# Side-chain swaps in a minibinder against an ArnR1-like winged helix protein

Target, an ArnR1-like winged helix-turn-helix domain-containing protein from a Candidatus Bathyarchaeota archaeon: MGSYRSRLDIIADVLKAAKNGAKKTWIMYKSNLSYELLNKYLGEIISAELIVFKDEAQKFFITRKGLKFLEIYNEYSRRNRRLEEQVKALEHKKRILEDSFLNKNLTDASNRIKNKMAMTEK

Starting binder, 74 residues: NEEEESFLNPSQREEVESAPPEFRAELIRFIRRGKEMMRRFERGEGGTEEEQDEEQDEWWAELADLVRRAKEAQ

Co-folded model of the target and the binder:
């Protein structure tokens, strides 16, 4: 399974694709969505007033509200990524503490696998 | 075939796999055509903006019809 995208990530990708005006085909292509998922997300995004369809251009355009969404999303996304990195670092340190100090057999990688596989609590 | 399916993103793969078997090959070929069309436009090989818009509208209408027919067959 490649990269995972949250609902917010997908909405942001759609809005970015429509920033200078775009047809559905372009938005689907740039946001990496299927036909069905694109229509679903467009419906939600239109209802939230983050994007608007302009008849004279026959294209979707991001709204001022959509631009504000992207501004907040960018900050959220950066901070969320840092938090995920911090969580990974803490899990790594936790594993070091468990493996290096509380696991009696540092040379027994097979014993750790056996212990994990046999670890069932009743 | 694997080469012909490598261009599908995960959601497109799900869409193809959920379609009735008789529609899958056509859907795959149609999705490939659309991606090739959009790559041409990105390279500046698609004509005027109006010609690009018309080609996109036609492709979209055909895709919508294909998906509709696939759903009616379920």
């Amino acid at each position: 399974m490649g990269s995972y995208r949250s609902r917010l990530d997908i909405i942001a990708d759609v809005l970015k694709a429509a920033k200078n005006g775009a047809k559905k085909t372009w938005i689907m292509y740039k946001s990496n969505l299927s036909y069905e998922l694109l229509n679903k997300y467009l419906g939600e995004i239109i209802s939230a007033e983050l994007i608007v369809f302009k008849d004279e251009a026959q294209k979707f355009f991001i709204t001022r509200k959509g631009l504000k969404f992207l501004e907040i999303y960018n900050e959220y996304s950066r901070r969320n990524r840092r938090l995920e990195e911090q969580v990974k670092a803490l899990e790594h340190k936790k594993r070091i503490l468990e493996d290096s100090f509380l696991n009696k057999n540092l040379t027994d990688a097979s014993n750790r696998i056996k212990n994990k596989m046999a670890m069932t609590e009743k | 075939n694997e080469e012909e399916e490598s261009f599908l993103n995960p959601s497109q793969r799900e869409e193809v796999e959920s379609a009735p078997p008789e529609f899958r090959a056509e859907l795959i070929r149609f999705i490939r055509r659309g991606k090739e069309m959009m790559r041409r436009f990105e390279r500046g090989e698609g004509g005027t903006e109006e010609e690009q818009d018309e080609e996109q509208d036609e492709w979209w209408a055909e895709l919508a019809d294909l998906v509709r027919r696939a759903k009616e067959a379920q």

The target site is mostly helical. T25, W26, M28, Y29, Y35 and L38 offer packing surfaces, alongside charged K23, K24, K30, E36 and K59 and a loop at N32–S34.

Every structure and binding outcome here comes from computational prediction, not measurement. Each mutant is built on the incumbent, the best design so far, and judged against it.

## Mutant 1

The swaps are S11->A/E42->T/D57->L/L63->F. Binder S11 hydrogen-bonds to the target's S34 backbone, E42 and D57 form salt bridges with target K30 and K23, and L63 rests on target Y35.

Compared with the incumbent, these swaps produce far looser predicted binding. The model cannot place the mutant reliably. Removing both salt bridges is a plausible cause.

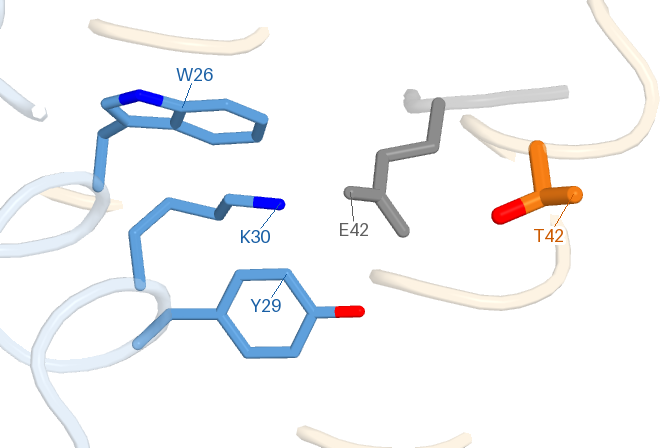
E42->T overlaid on the incumbent's pose near target W26, Y29 and K30, with the old side chain gray, the new one orange and target residues blue. Here and below, any dashes link polar atoms that lie close in one sampled model; the text goes by what most predictions agree on, which may be fewer bonds.

## Mutant 2

In Q12->S/K35->G/D57->F/K71->H, binder Q12 contacts target S34, K35 grazes target Y29, and D57 and K71 pair with target K23 and E36.

Note on this set: predicted binding goes down sharply. Neither F57 nor H71 holds a steady contact, and binder D53 switches from target K59 to K23. Disrupted charge pairing probably contributes.

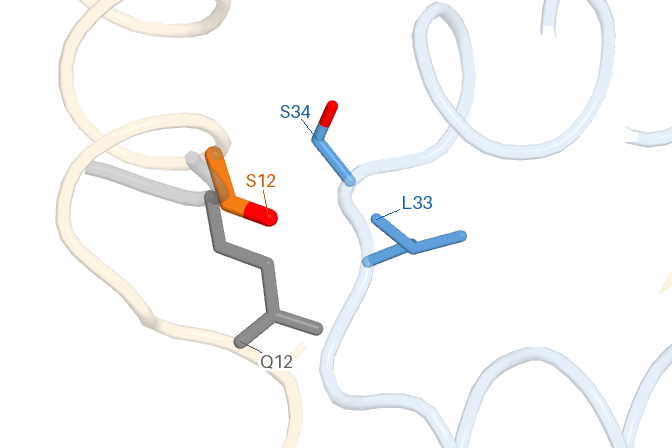
Q12->S beside target L33 and S34.

## Mutant 3

S11->F/W60->L replaces the serine bonded to target S34 and a tryptophan spanning target K24, T25, M28, Y35 and L38.

Following these swaps, the complex shows essentially unchanged predicted binding, and the incumbent stays. L60 reaches only target K24 and Y35, while F11 meets target I10, L33 and L37. New hydrophobic packing may offset what is lost.

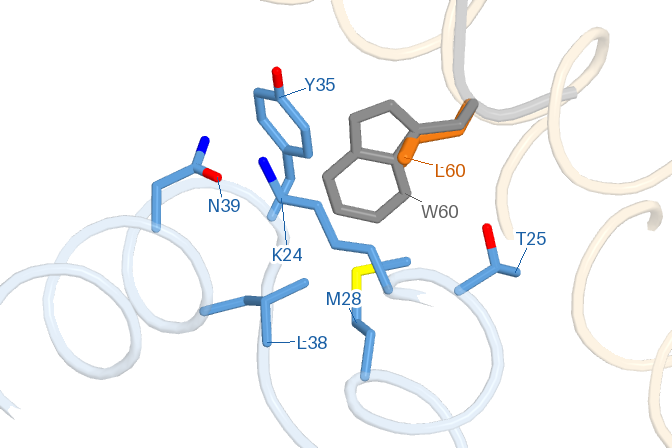
W60->L among target K24, T25, M28, Y35 and L38.

## Mutant 4

Q56->K/D57->K changes neighbours that both touch target K23. Q56 also contacts target T25.

Against the incumbent, the pair produces much looser predicted binding. No dependable pose emerges, possibly because the new lysines repel target K23 where an acid attracted it.

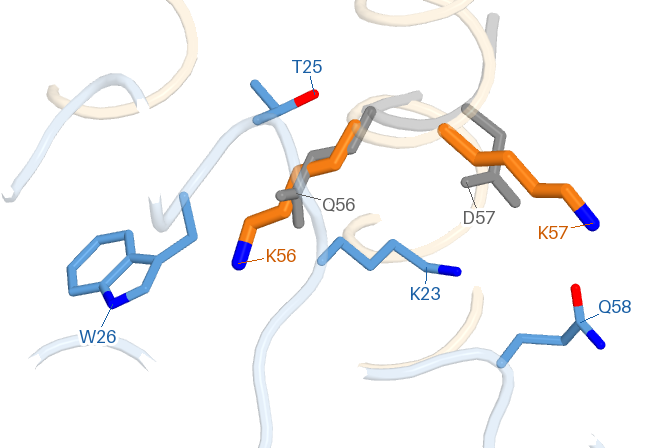
Q56->K/D57->K overlaid on the incumbent's pose near target K23, T25 and W26.

## Mutant 5

The swaps are S11->A/M37->S/A64->W/V67->M. Binder S11 contacts target S34 and L37, M37 brushes target T25, and A64 and V67 lie against target Y35.

Note on this combination: computed binding drops steeply. The binder's placement is uncertain. A tryptophan in alanine's space may crowd target Y35, though that swap is not isolated.

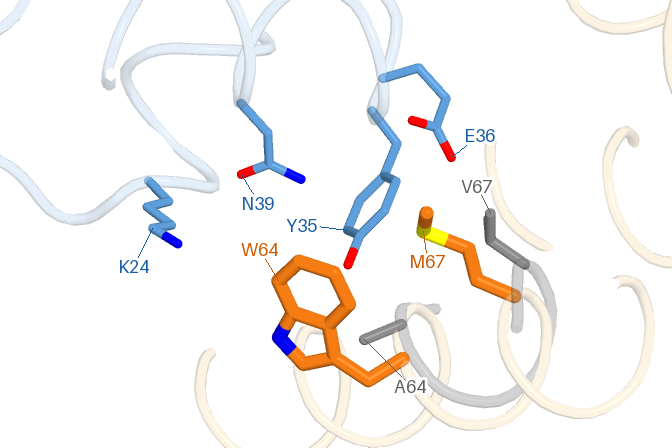
A64->W/V67->M overlaid on the incumbent's pose near target K24, Y35, E36 and N39.

## Mutant 6

In E15->L/Q56->E, the original E15 hydrogen-bonds to the backbone of target Y35 and E36, and Q56 contacts target K23 and T25.

Following the swaps, the complex shows severely impaired predicted binding, with no reliable pose. Leucine's side chain cannot accept hydrogen bonds, so an anchor is probably lost.

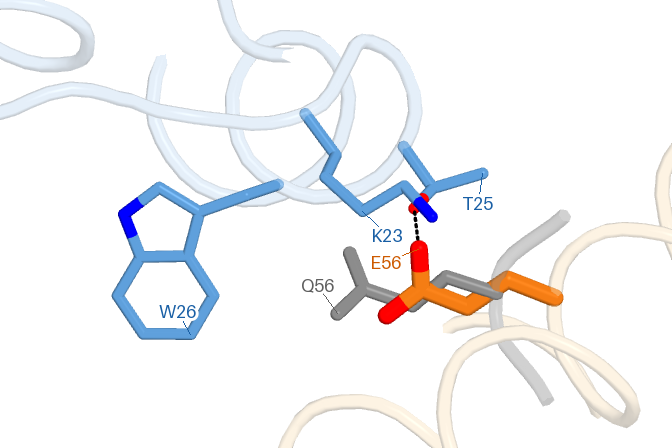
Q56->E beside target K23, T25 and W26.

## Mutant 7

S11->D/R39->E puts acids where the binder contacts target S34 and L37 and skims target Y29.

Relative to the incumbent, this produces looser predicted binding. Yet D11 gains a salt bridge with target R5, and E39 settles against target Y29. Binder D57 loses its packing against target K23, but the contacts do not clearly explain the result.

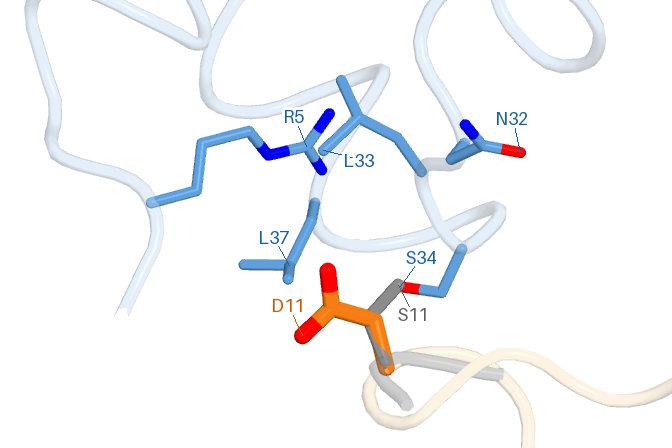
S11->D near target R5, S34 and L37.

## Mutant 8

The swaps are S11->L/Q12->K/E42->D/A64->G. Binder S11 and Q12 touch target S34, E42 engages target W26, Y29 and K30, and A64 meets target Y35.

Note on these swaps: predicted binding goes down. The binder shifts. K12 pairs with target E36 and D42 keeps the bridge to target K30, but L11 and G64 disengage, and E15 loses its bond to target E36. The new salt bridge apparently cannot cover those losses.

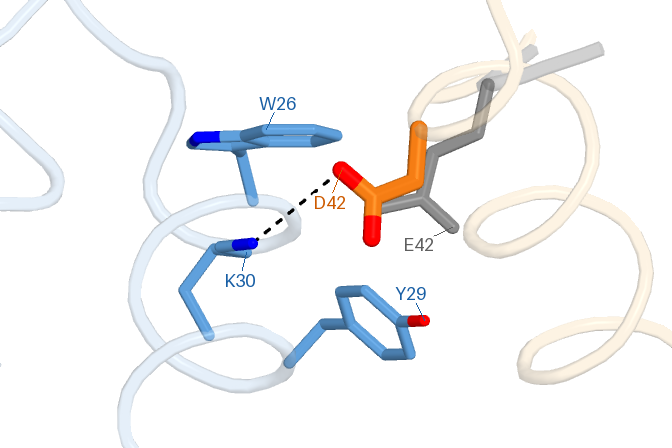
E42->D beside target W26, Y29 and K30.

## Mutant 9

E15->L/E49->H/D53->E/W60->Y alters the glutamate bonded to the target backbone, both acids paired with target K59, and the tryptophan against target M28 and Y35.

Following these changes, the complex shows greatly impaired modelled binding. No trustworthy pose is found. E15->L, shared with mutant 6, is a suspect, although any of the swaps could contribute.

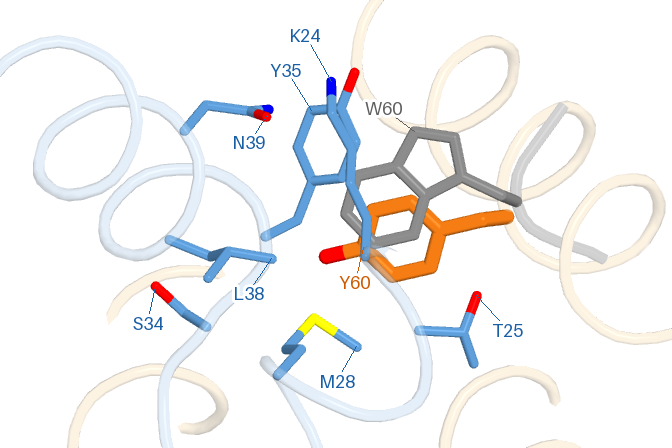
W60->Y overlaid on the incumbent's pose among target K24, T25, M28, Y35 and L38.

## Mutant 10

M38->I/F41->I sits in binder helix 3. M38 contacts target T25, W26 and Y29, while F41 has no lasting target contact.

Compared with the incumbent, the pair produces tighter predicted binding, and both swaps carry forward. I38 keeps the same partners and I41 adds target W26. The backbone of binder I31 now bonds to target Y29, while binder S11 and E42 lose hydrogen bonds. Compact, branched side chains may fit better around target W26.

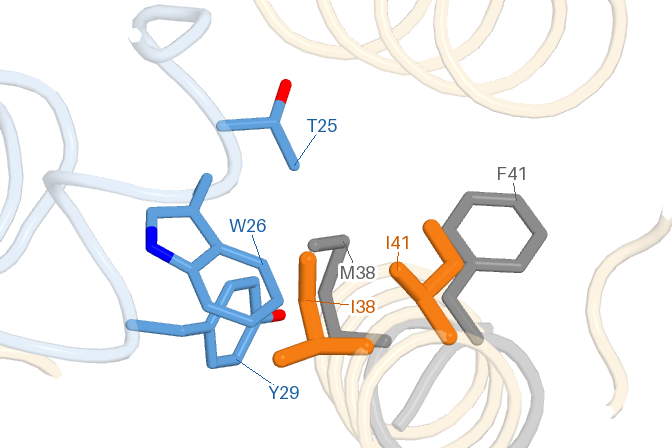
M38->I/F41->I against target T25, W26 and Y29.

## Mutant 11

G34->V/V67->F enlarges a glycine that grazes target Y29 and a valine resting on target Y35.

Note on the pair: predicted binding falls. V34 now presses on target Y29 and F67 stays on target Y35, but binder I31 loses its bond to the former and E15 its packing on the latter. The added bulk may displace these neighbours.

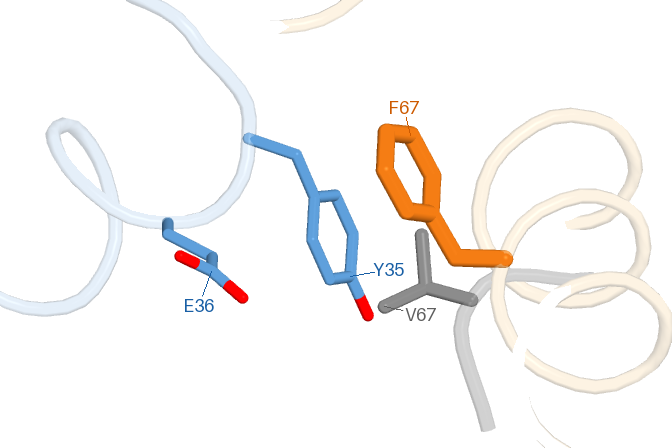
V67->F beside target Y35 and E36.

## Mutant 12

The swaps are E15->M/M37->Y/I38->L/W60->F. Binder E15 bonds to the backbone of target Y35 and E36. I38 and W60 cover the surface around target T25, which M37 only brushes.

Following the swaps, the complex shows heavily impaired predicted binding and cannot be placed with confidence. Losing the E15 carboxylate is again a likely contributor.

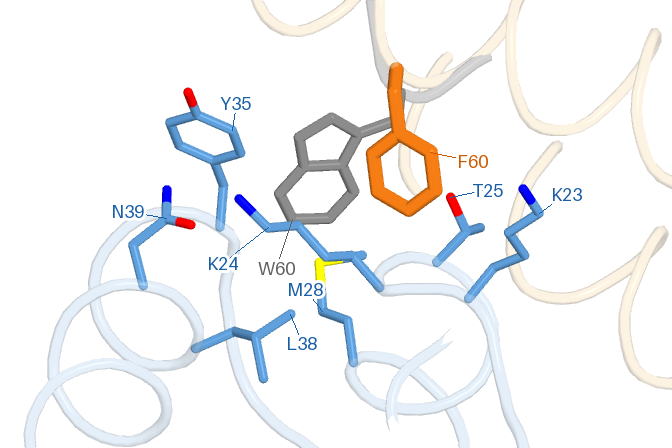
W60->F overlaid on the incumbent's pose among target K24, T25, M28, Y35 and L38.

## Mutant 13

Q12->N/L63->Q shortens a side chain touching target S34 and makes one on target Y35 polar.

Against the incumbent, this produces far looser computed binding. N12 scarcely reaches the target loop. Q63 still touches target Y35, but binder E15 loses its bonds to the target backbone. Both swaps may unsettle that anchor's surroundings.

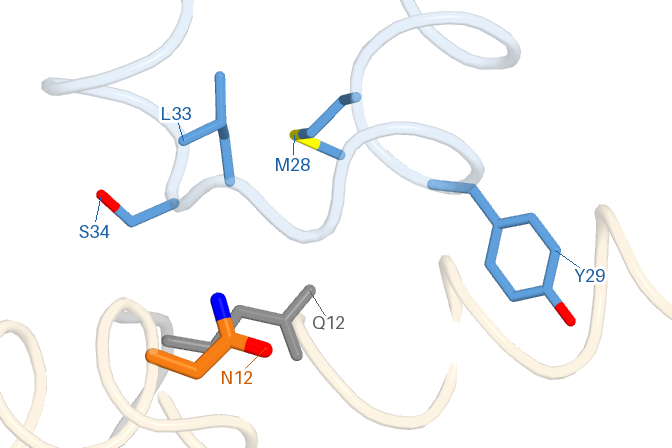
Q12->N near target M28, Y29, L33 and S34.

## Mutant 14

In E42->N/A64->Y, the original E42 touches target W26 and pairs with target K30, while A64 sits against target Y35.

Note on these swaps: predicted binding goes down sharply. With no reliable pose, the reason is uncertain, but a lost charge would echo mutant 1 and crowding would echo mutant 5.

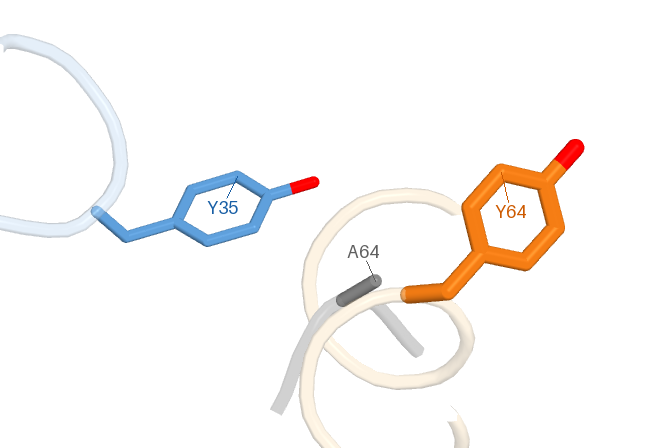
A64->Y overlaid on the incumbent's pose beside target Y35.

## Mutant 15

The swaps are S11->A/F30->I/M37->I/W59->H. Binder S11 contacts target L33 and S34, F30 and M37 skim target Y29 and T25, and W59 covers target T25, M28 and Y29.

Following these swaps, the complex shows improved predicted binding, and the mutant becomes the incumbent. H59 hydrogen-bonds to target Y29 and releases target M28, which binder L63 picks up. A11 keeps serine's contacts, while I30 and I37 make little or none. Histidine may suit the tyrosine hydroxyl, but the gain belongs to the whole set.

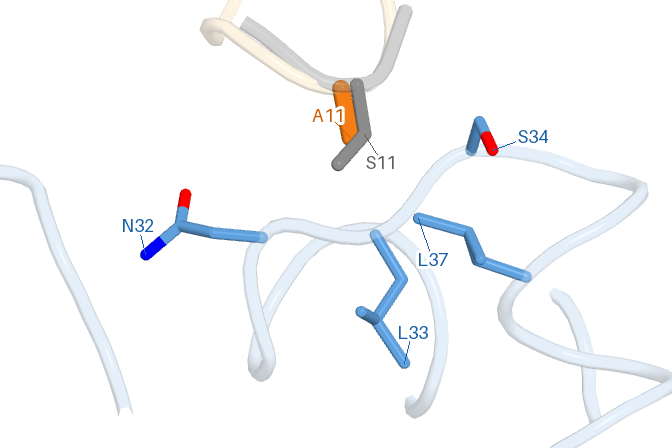
S11->A near target N32, L33, S34 and L37.

## Mutant 16

A11->D/W60->M replaces the alanine on target L33 and S34 and the tryptophan across target K24, T25, M28, Y35 and L38.

Compared with the incumbent, the pair produces roughly equivalent predicted binding and is not kept. D11 moves to target L37, and M60 retains all of tryptophan's partners. A flexible hydrophobic chain seems able to cover this patch.

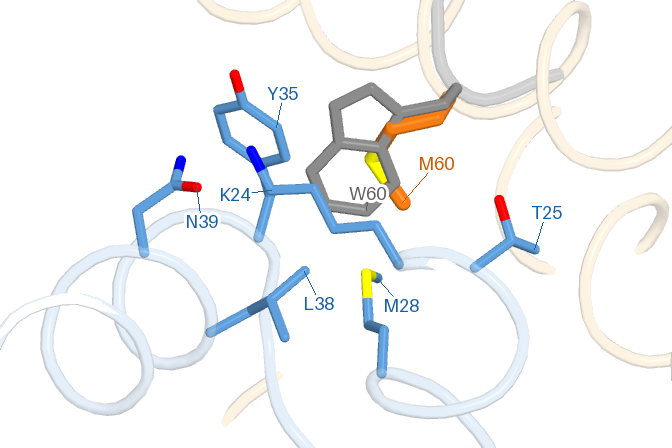
W60->M among target K24, T25, M28, Y35 and L38.

## Mutant 17

In N9->K/I30->M/I31->V/V67->T, binder N9 touches target N32, both isoleucines graze target Y29, and V67 meets target Y35.

Note on this set: predicted binding stays about level, and the incumbent remains. Each new residue keeps its predecessor's partner, which may explain the tolerance, although binder A11 and E15 shed some contacts.

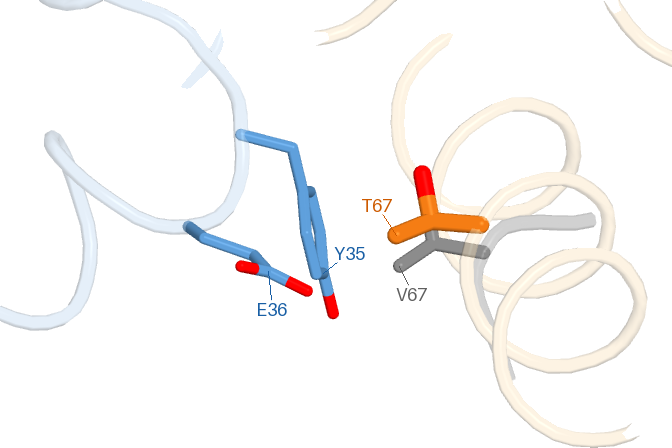
V67->T beside target Y35 and E36.

## The resulting design

The best design is mutant 15, which carries S11->A/F30->I/M37->I/M38->I/F41->I/W59->H. Its interface is confidently modelled, and it is predicted to bind better than the start.

Final sequence: NEEEESFLNPAQREEVESAPPEFRAELIRIIRRGKEIIRRIERGEGGTEEEQDEEQDEHWAELADLVRRAKEAQ

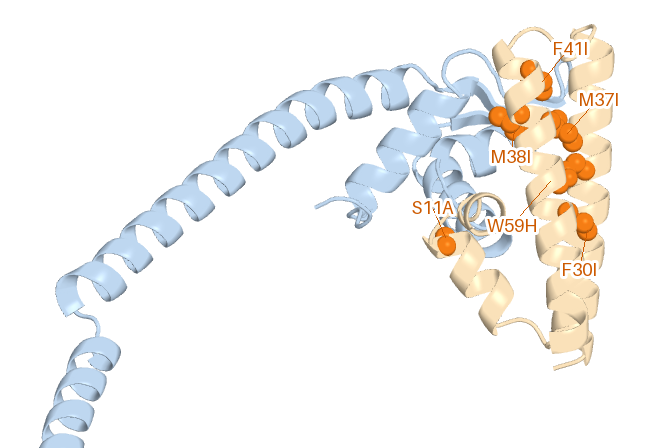
The final complex, with the target pale blue, the binder pale orange and side chains that differ from the start as orange spheres.

## What this target wants

No swap is tested alone, so preferences at single positions are inferences.

The predictions favor a hydrophobic centre, with binder I38 and I41 at target W26, and W60 and L63 over target M28 and Y35. Beside them, H59 offers target Y29 a hydrogen bond. Binder position 60 also accommodates methionine or leucine, each seen with a swap at the fairly tolerant position 11. At position 64, the predictions favor alanine over glycine or a large aromatic.

Around that centre, they favor acids: binder E15 for the backbone of target Y35 and E36, E42 for target K30, and D57 for target K23. Binder E49 and D53 pair with target K59, and K71 with target E36, though these are less tested. Keeping binder Q12 and Q56 is also favored.

The predictions argue against a hydrophobic residue at binder position 15, neutralizing 42 or 57, placing lysines opposite target K23, and adding bulk against target Y35.